# Stepwise mutation of a nanobody against a DUF2187 domain-containing protein from Bacilli

Target sequence: MAFQPHEKEVSEFVAARYIGEWISFTRNGVDVNGTIFKIMDNSVIVEISPEDAKEIGAASNMTVISHKKYRIIEA

Starting nanobody (VHH) sequence: ELQLVESGGGLVQAGGSLTVSCAASGDTFGIKNMGWSRQAPGKERELVAEIWGGGSTRYADTVKGRFTISRDNAKNTLYLQMNSLKPEDTAMYYCAALVWRGGRLYQHWGQGTQVTVSG

Here is the predicted structure of the unmutated complex.
């Protein structure tokens, strides 16, 4: 079996993301907003408020979410 | 309709201080978060500071200890106190708000206020 080099494509959606951008997602049935802290190939690390972290039962105000599971917030 | 109007920008010497303000008017009832971002010529927009509806704040590492965000709920006004200003703080400063309206979140931006730090 020949090894195929993995070449990561950066979608137009992902290329348009920036550090500090507001996004939203749903966690444990709760709509949460946060700001992008770091952009990774398949996901972002998002910072959420301490209040939202408490509401969703998270131990940390930082969480990872797939590029497929959050949405940009409309103007 | 929500309107965000920034003011207080200007020219200031390095080491100086400046307060910029953002007055929110119109449909302000649903505001959830507010914040400041900045964009310098030729650079990407970056978060400067944010205040959540519960009062918690956060800051970019580049401004921690120098900038303070605060909000006057009675006046619907957001402030950014900027101390120990550096030439690299030169940018257009934008106010932004996340608004819960009709079961959806929207983000609104002001037109910006220019801060120029010389010297």
């Amino acid at each position: 079996m020949a090894f195929q080099p993995h070449e990561k494509e950066v979608s137009e959606f992902v290329a348009a993301r920036y550090i500090g951008e507001w996004i939203s997602f749903t966690r444990n049935g709760v709509d949460v907003n946060g700001t992008i802290f770091k952009i990774m190939d398949n996901s972002v690390i998002v910072e959420i408020s301490p209040e939202d972290a408490k509401e969703i039962g998270a131990a940390s105000n930082m969480t990872v979410i797939s590029h497929k599971k959050y949405r940009i917030i409309e103007a | 309709e929500l309107q965000l109007v920034e003011s207080g920008g200007g020219l200031v010497q390095a080491g100086g201080s400046l307060t910029v303000s953002c007055a929110a008017s119109g449909d302000t009832f649903g505001i959830k978060n507010m914040g400041w971002s900045r964009q310098a010529p030729g650079k990407e927009r970056e978060l400067v500071a944010e205040i959540w509806g519960g009062g918690s704040t956060r800051y970019a590492d580049t401004v921690k200890g120098r900038f303070t965000i605060s909000r006057d709920n009675a006046k619907n006004t957001l402030y950014l106190q900027m101390n120990s200003l550096k030439p690299e703080d030169t940018a257009m400063y934008y106010c932004a708000a996340l608004v819960w309206r009709g079961g959806r979140l929207y983000q609104h931006w002001g037109q910006g206020t220019q801060v120029t730090v010389s010297g």

The target site comprised strand residues G20, W22, N33, G34, T35 and E47, helical residues P50 to D52, and loop residues Y18, I48, S49 and I73 to A75. All structures were generated by modelling, and the effects on binding were predicted from those models, not measured.

Each step mutated the reference, meaning the best binder so far. Residues are numbered sequentially along each chain, not by an antibody scheme.

## Step 1: S56->R, R58->K

Both mutations lay in CDR2 of the starting design, which had no reliable pose from which to read contacts. The variant ranked lower and was dropped. Its placement was also uncertain, leaving the loss unexplained.

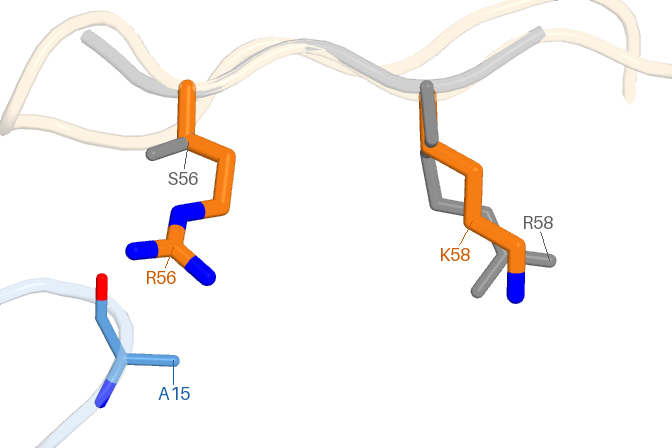
S56->R and R58->K with target A15, the old binder overlaid on the new pose (old side chains gray, new ones orange, target residues blue). Dashes in these pictures mark polar contacts in a single prediction; the discussion ignores those that don't recur across predictions.

## Step 2: K32->E, L105->P, Y106->G

K32 in CDR1 and L105 and Y106 in CDR3 likewise had no assignable partners. Replacing them was predicted to be harmless but no help, and the reference stayed. P105 rested on target I73, G106 grazed target I73 and E74, and E32 found no lasting contact.

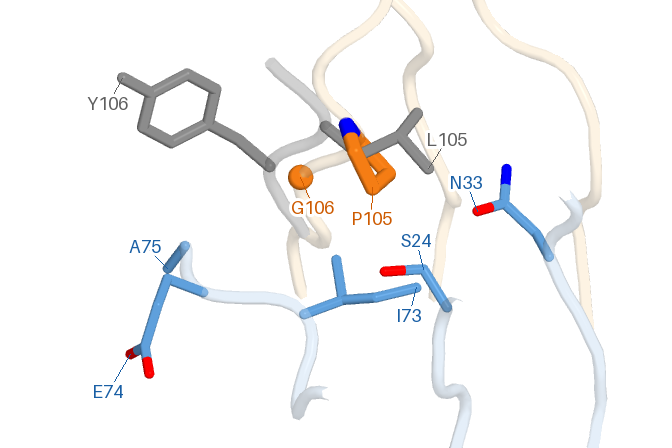
L105->P and Y106->G with target N33, I73 and E74.

## Step 3: G30->N, G53->S

Glycines in CDR1 and CDR2, both without defined contacts, received small polar side chains. The variant came out ahead in the prediction and became the reference. Neither new residue touched the target consistently. Replacing glycine may have restricted the loops to more suitable shapes, although the mutations were not tested separately.

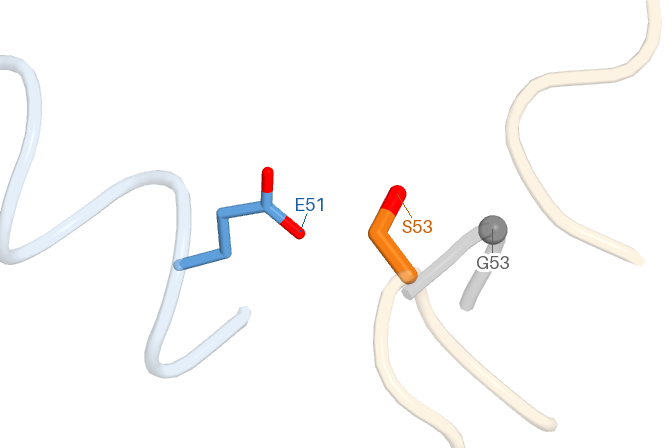
G53->S with target E51.

## Step 4: E50->K, R58->S, A96->V

In CDR2, E50 had hydrogen-bonded to target W22 and T35, and R58 had lain against target T35 and E47. A96 in CDR3 had touched target W22. Predicted binding was stronger, and all three mutations were carried forward.

K50 packed against target W22 and T35, hydrogen-bonded to that threonine and formed a salt bridge with target E47, to which S58 also hydrogen-bonded. V96 had no steady partner. Binder N33 gained a hydrogen bond to target N33, and L105 settled on target I73, while binder K32 released target N33 and D52 and binder R45 left target Y18. Exchanging an acid for a base near target E47 plausibly contributed to the gain.

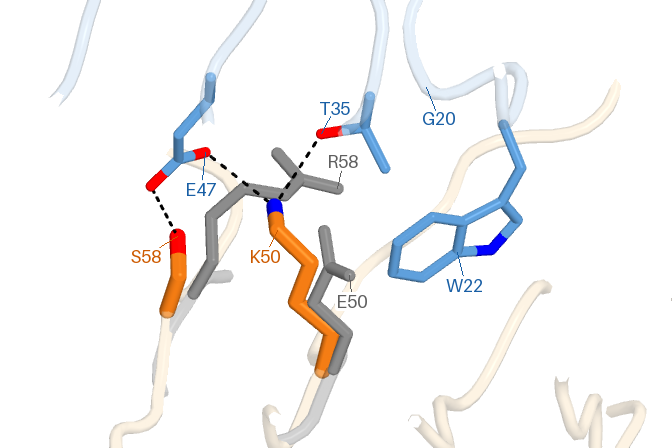
E50->K and R58->S with target W22, T35 and E47.

## Step 5: K50->G, R104->S, L105->I

K50 had engaged target W22, T35 and E47. In CDR3, R104 had sat near the similarly charged target R71, and L105 against target N33 and I73. The calculation strongly disfavored the variant, which was discarded. It could not be placed reliably, perhaps because glycine supplied neither the charge nor the packing of lysine.

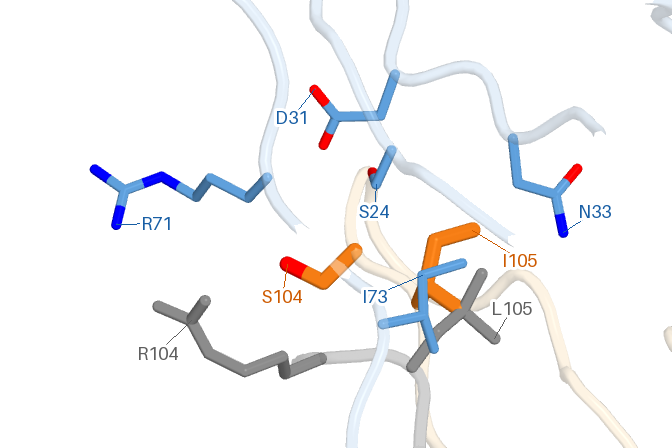
R104->S and L105->I with target N33, R71 and I73.

## Step 6: W52->H, Q107->W

W52 in CDR2 had covered target W22, G34 and E47 to S49. Q107 in CDR3 had packed against target I73 and hydrogen-bonded to its backbone, while pairing main chain to main chain with target E74. The variant ranked far lower and was not kept. No dependable pose emerged. Histidine may have been too small for the patch, or tryptophan ill-suited to the backbone contact.

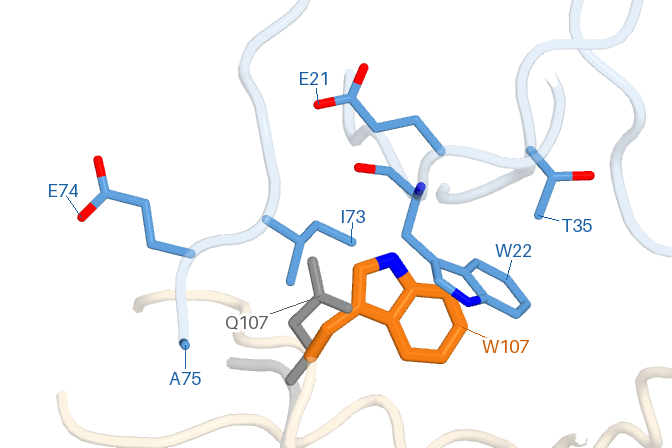
Q107->W with target W22, I73 and E74, the variant overlaid on the earlier design's pose.

## Step 7: K50->L, L98->D, Y106->K

K50 had paired with target E47. In CDR3, L98 had nestled against target W22 and I73, and Y106 had skimmed target I73 to A75. The set was predicted to be very harmful, so the reference stood. The pose became uncertain. Losing the salt bridge and placing a carboxylate against nonpolar side chains were both plausible costs.

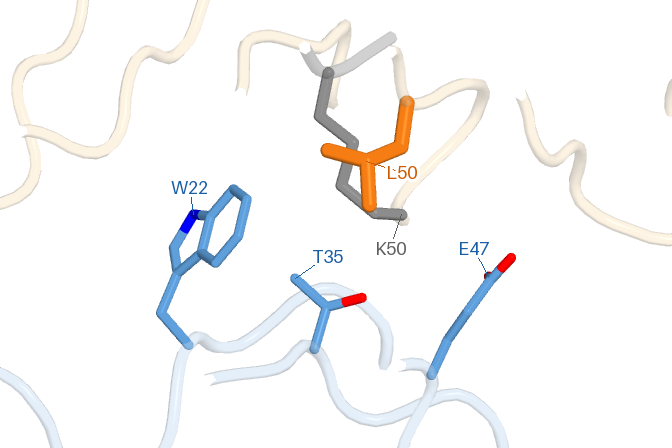
K50->L with target W22, T35 and E47.

## Step 8: G54->H, L105->V

G54 in CDR2 had just reached target E51, and L105 had contacted target N33 and I73. The variant ranked about level with the reference and was not adopted. H54 leaned on target E51, and V105 retained only target I73. Target N33 lost its hydrogen bond to binder N33 but gained packing from binder L98, so these changes may have cancelled.

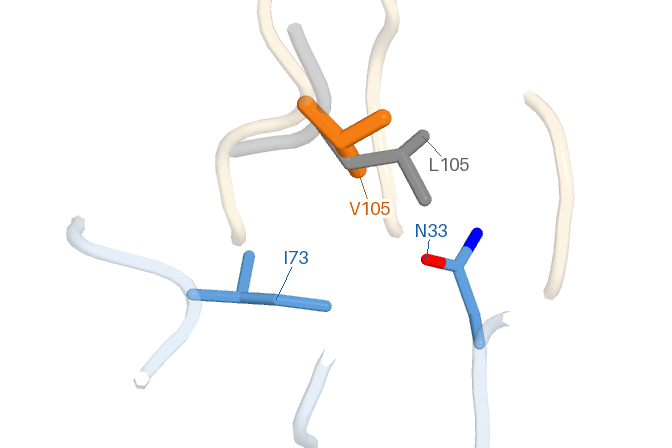
L105->V with target N33 and I73.

## Step 9: S58->N, Y106->L, Q107->R

S58 had hydrogen-bonded to target E47, Y106 had brushed the target's last residues, and Q107 had held target I73 and E74. The variant came out far behind in the prediction and was dropped.

N58 still bonded to target E47, adding some packing, and L106 remained peripheral. R107 preserved the main-chain bond to target E74 but lost both packing and hydrogen bonding with target I73. That loss was the most evident candidate cause, though it was not isolated.

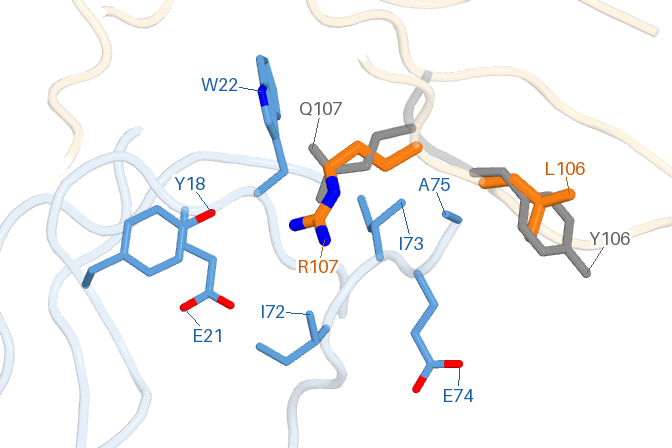
Y106->L and Q107->R with target W22, I73, E74 and A75.

## Step 10: K50->E, W52->F

K50 and W52 had both contacted target W22 and E47. Predicted binding was much weaker, and neither mutation was retained. The model gave no trustworthy placement. Glutamate probably brought repulsion from target E47, but it had been compatible with a defined pose before step 4, so the smaller ring at binder position 52 may also have mattered.

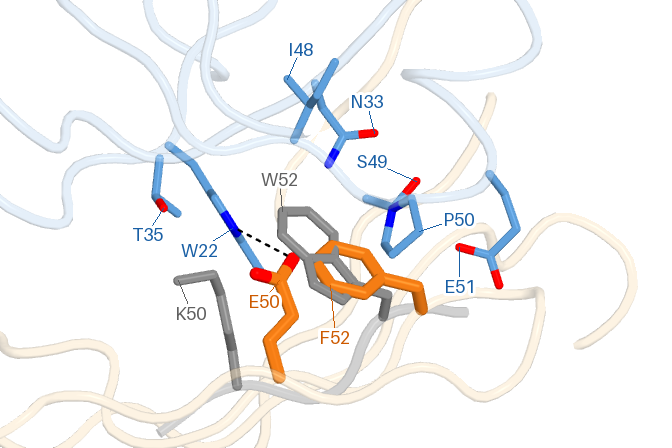
K50->E and W52->F with target W22, T35, I48 and S49.

## Step 11: K50->Y, Q107->F

Aromatic rings replaced K50, the partner of target E47, and Q107, the partner of target I73. The pair was heavily disfavored by the calculation and set aside. No settled pose was found. Tyrosine cannot form a salt bridge and a phenylalanine side chain cannot supply glutamine's hydrogen bond, either of which might account for the result.

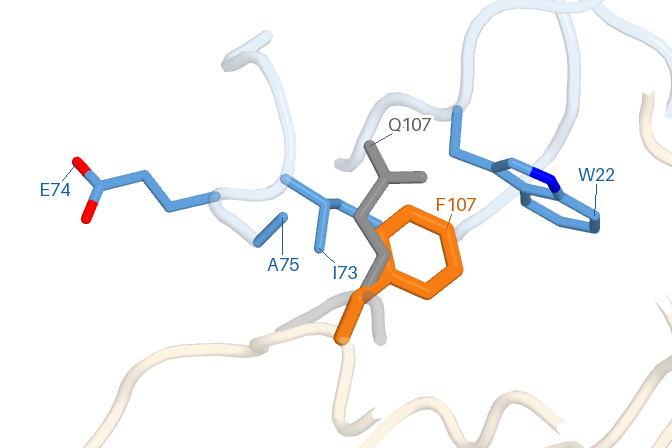
Q107->F with target W22, I73 and E74.

## Step 12: G54->D, R104->T, L105->F

G54 had bordered target E51, R104 had been near target R71, and L105 had rested on target N33 and I73. Predicted binding was essentially unchanged, and the reference remained.

F105 spread over target S24, D31 to N33 and I73, while binder L98, W100 and Q107 gained packing with target N33, D31 and A75, respectively. T104 removed the like charge beside target R71, but D54 introduced one beside target E51. That repulsion may have offset the broader packing, or the added contacts may have been worth little.

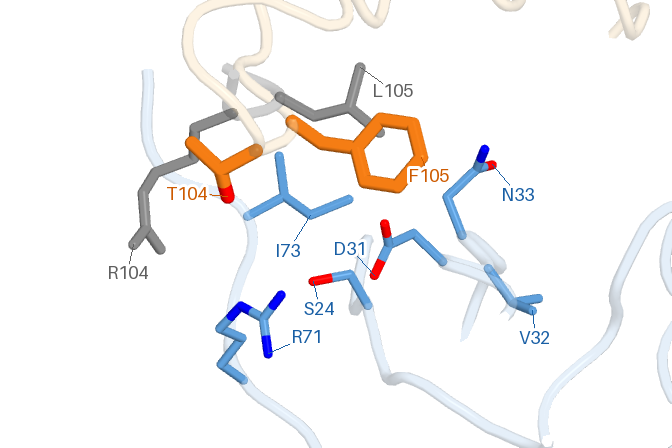
R104->T and L105->F with target S24, D31, N33, R71 and I73.

## Step 13: K50->T, Y106->I

K50 had spanned target W22, T35 and E47, whereas Y106 had made only glancing contact. The variant ranked lower and was not kept. T50 reached target W22 alone, and I106 stayed marginal. New contacts elsewhere, including a hydrogen bond from binder R45 to target Y18, apparently did not make up for lysine's polar interactions.

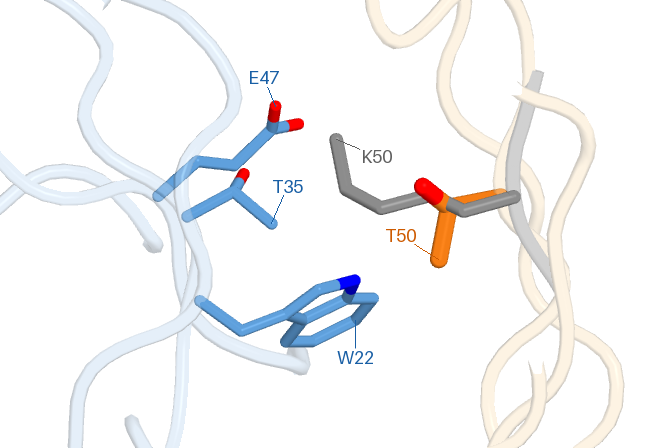
K50->T with target W22, T35 and E47.

## Step 14: N33->D, V96->A

Binder N33 in CDR1 had packed against target W22 and hydrogen-bonded to target N33. V96, here returned to the starting alanine, had lacked a stable contact. The pair was predicted to be very helpful and gave the new reference.

D33 kept the same partners, A96 made no steady contact, and binder K32 regained its hydrogen bond to target N33. These modest changes did not readily explain so large a gain. Aspartate may have accepted a hydrogen bond better, or alanine may have fitted better at the base of CDR3.

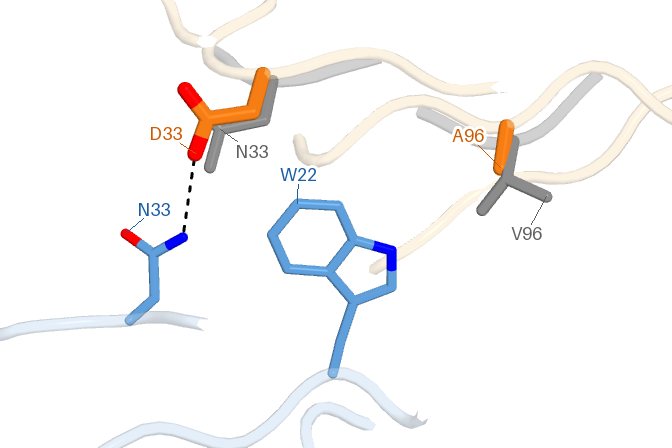
Binder N33->D and V96->A with target W22 and N33.

## Step 15: D33->Y, Q107->H

D33 had contacted target W22 and N33, and Q107 had bonded to the backbone of target I73 and E74. The variant fell far behind in the prediction and was discarded. Its pose was unresolved. Tyrosine may have crowded the interface, and histidine may have lacked glutamine's reach.

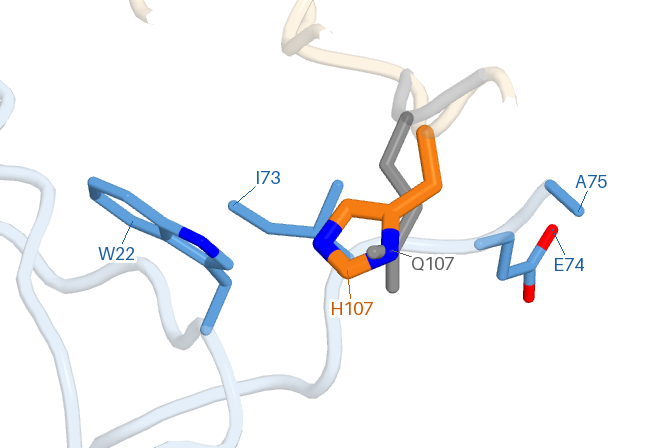
Q107->H with target W22, I73 and E74.

## Step 16: S58->K, Y106->R

S58 had hydrogen-bonded to target E47, and Y106 had lightly touched target I73 to A75. The calculation strongly disfavored these mutations, and the reference was retained.

K58 formed a salt bridge with target E47, R106 bonded to the backbone of target A75, and binder S56 bonded to target E51. However, binder K50 lost its salt bridge, W52 left target W22, and K32 lost its bond to target N33. The new lysine may have competed with K50 for the same carboxylate, disturbing more valuable contacts than it added.

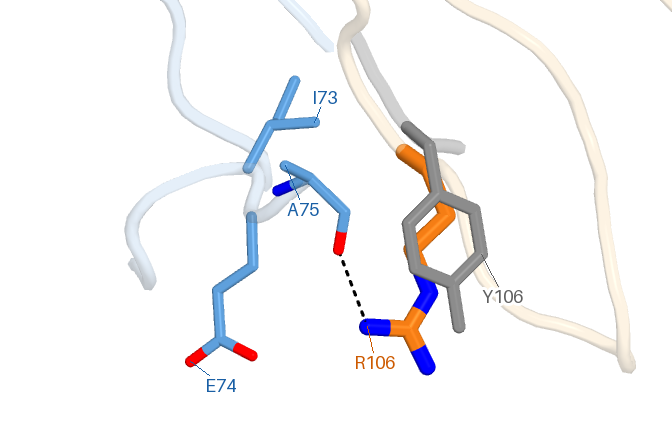
Y106->R with target I73, E74 and A75.

## Step 17: W52->H, G54->Y

W52 had lain across target W22, G34 and E47 to S49, with G54 at the fringe of target E51. Predicted binding was far weaker, and the variant was dropped.

H52 contacted only target S49, with a hydrogen bond, and Y54 lay against target E51. Binder K50 exchanged its salt bridge for a bond to the backbone of target E47, while binder K32 paired with target D52. Loss of the broad indole surface was the likely cause, particularly as other substitutions at binder position 54 had been tolerated.

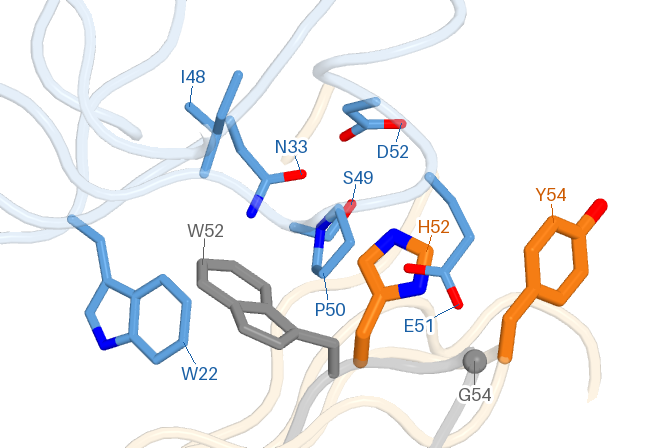
W52->H and G54->Y with target W22, S49, E51 and D52.

## Final design and target preferences

The best design was that of step 14: ELQLVESGGGLVQAGGSLTVSCAASGDTFNIKDMGWSRQAPGKERELVAKIWSGGSTSYADTVKGRFTISRDNAKNTLYLQMNSLKPEDTAMYYCAALVWRGGRLYQHWGQGTQVTVSG

It carried G30->N, N33->D, E50->K, G53->S and R58->S, ranked far higher than the start and had a confidently predicted interface.

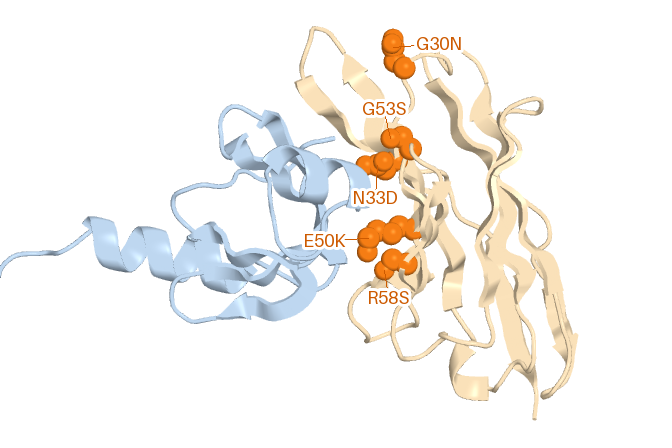
The final complex, with the target pale blue, the binder pale orange and side chains differing from the start as orange spheres.

The predictions favored a binder organized around target W22, T35 and E47. In CDR2, this meant a long, positive lysine at position 50, a broad tryptophan at 52 and a small hydrogen-bonding serine at 58. In CDR3, nonpolar L98 bridged target W22 and I73, and the amide of Q107 engaged the target backbone. In CDR1, K32 and D33 hydrogen-bonded to target N33, the aspartate being favored jointly with alanine at binder position 96. Framework L47 added packing against target G20 and T35, and binder S56 against target P50.

Every variant that replaced binder K50, W52 or Q107 was disfavored, although each also carried other mutations. The predictions similarly argued against combinations placing an acid at binder position 98, a bulky ring at 33 or a lysine at 58. Binder positions 54, 104 and 105 accepted some changes without predicted benefit. Overall, the calculation favored preserving the central salt bridge, aromatic packing and backbone hydrogen bonds over adding contacts at the rim.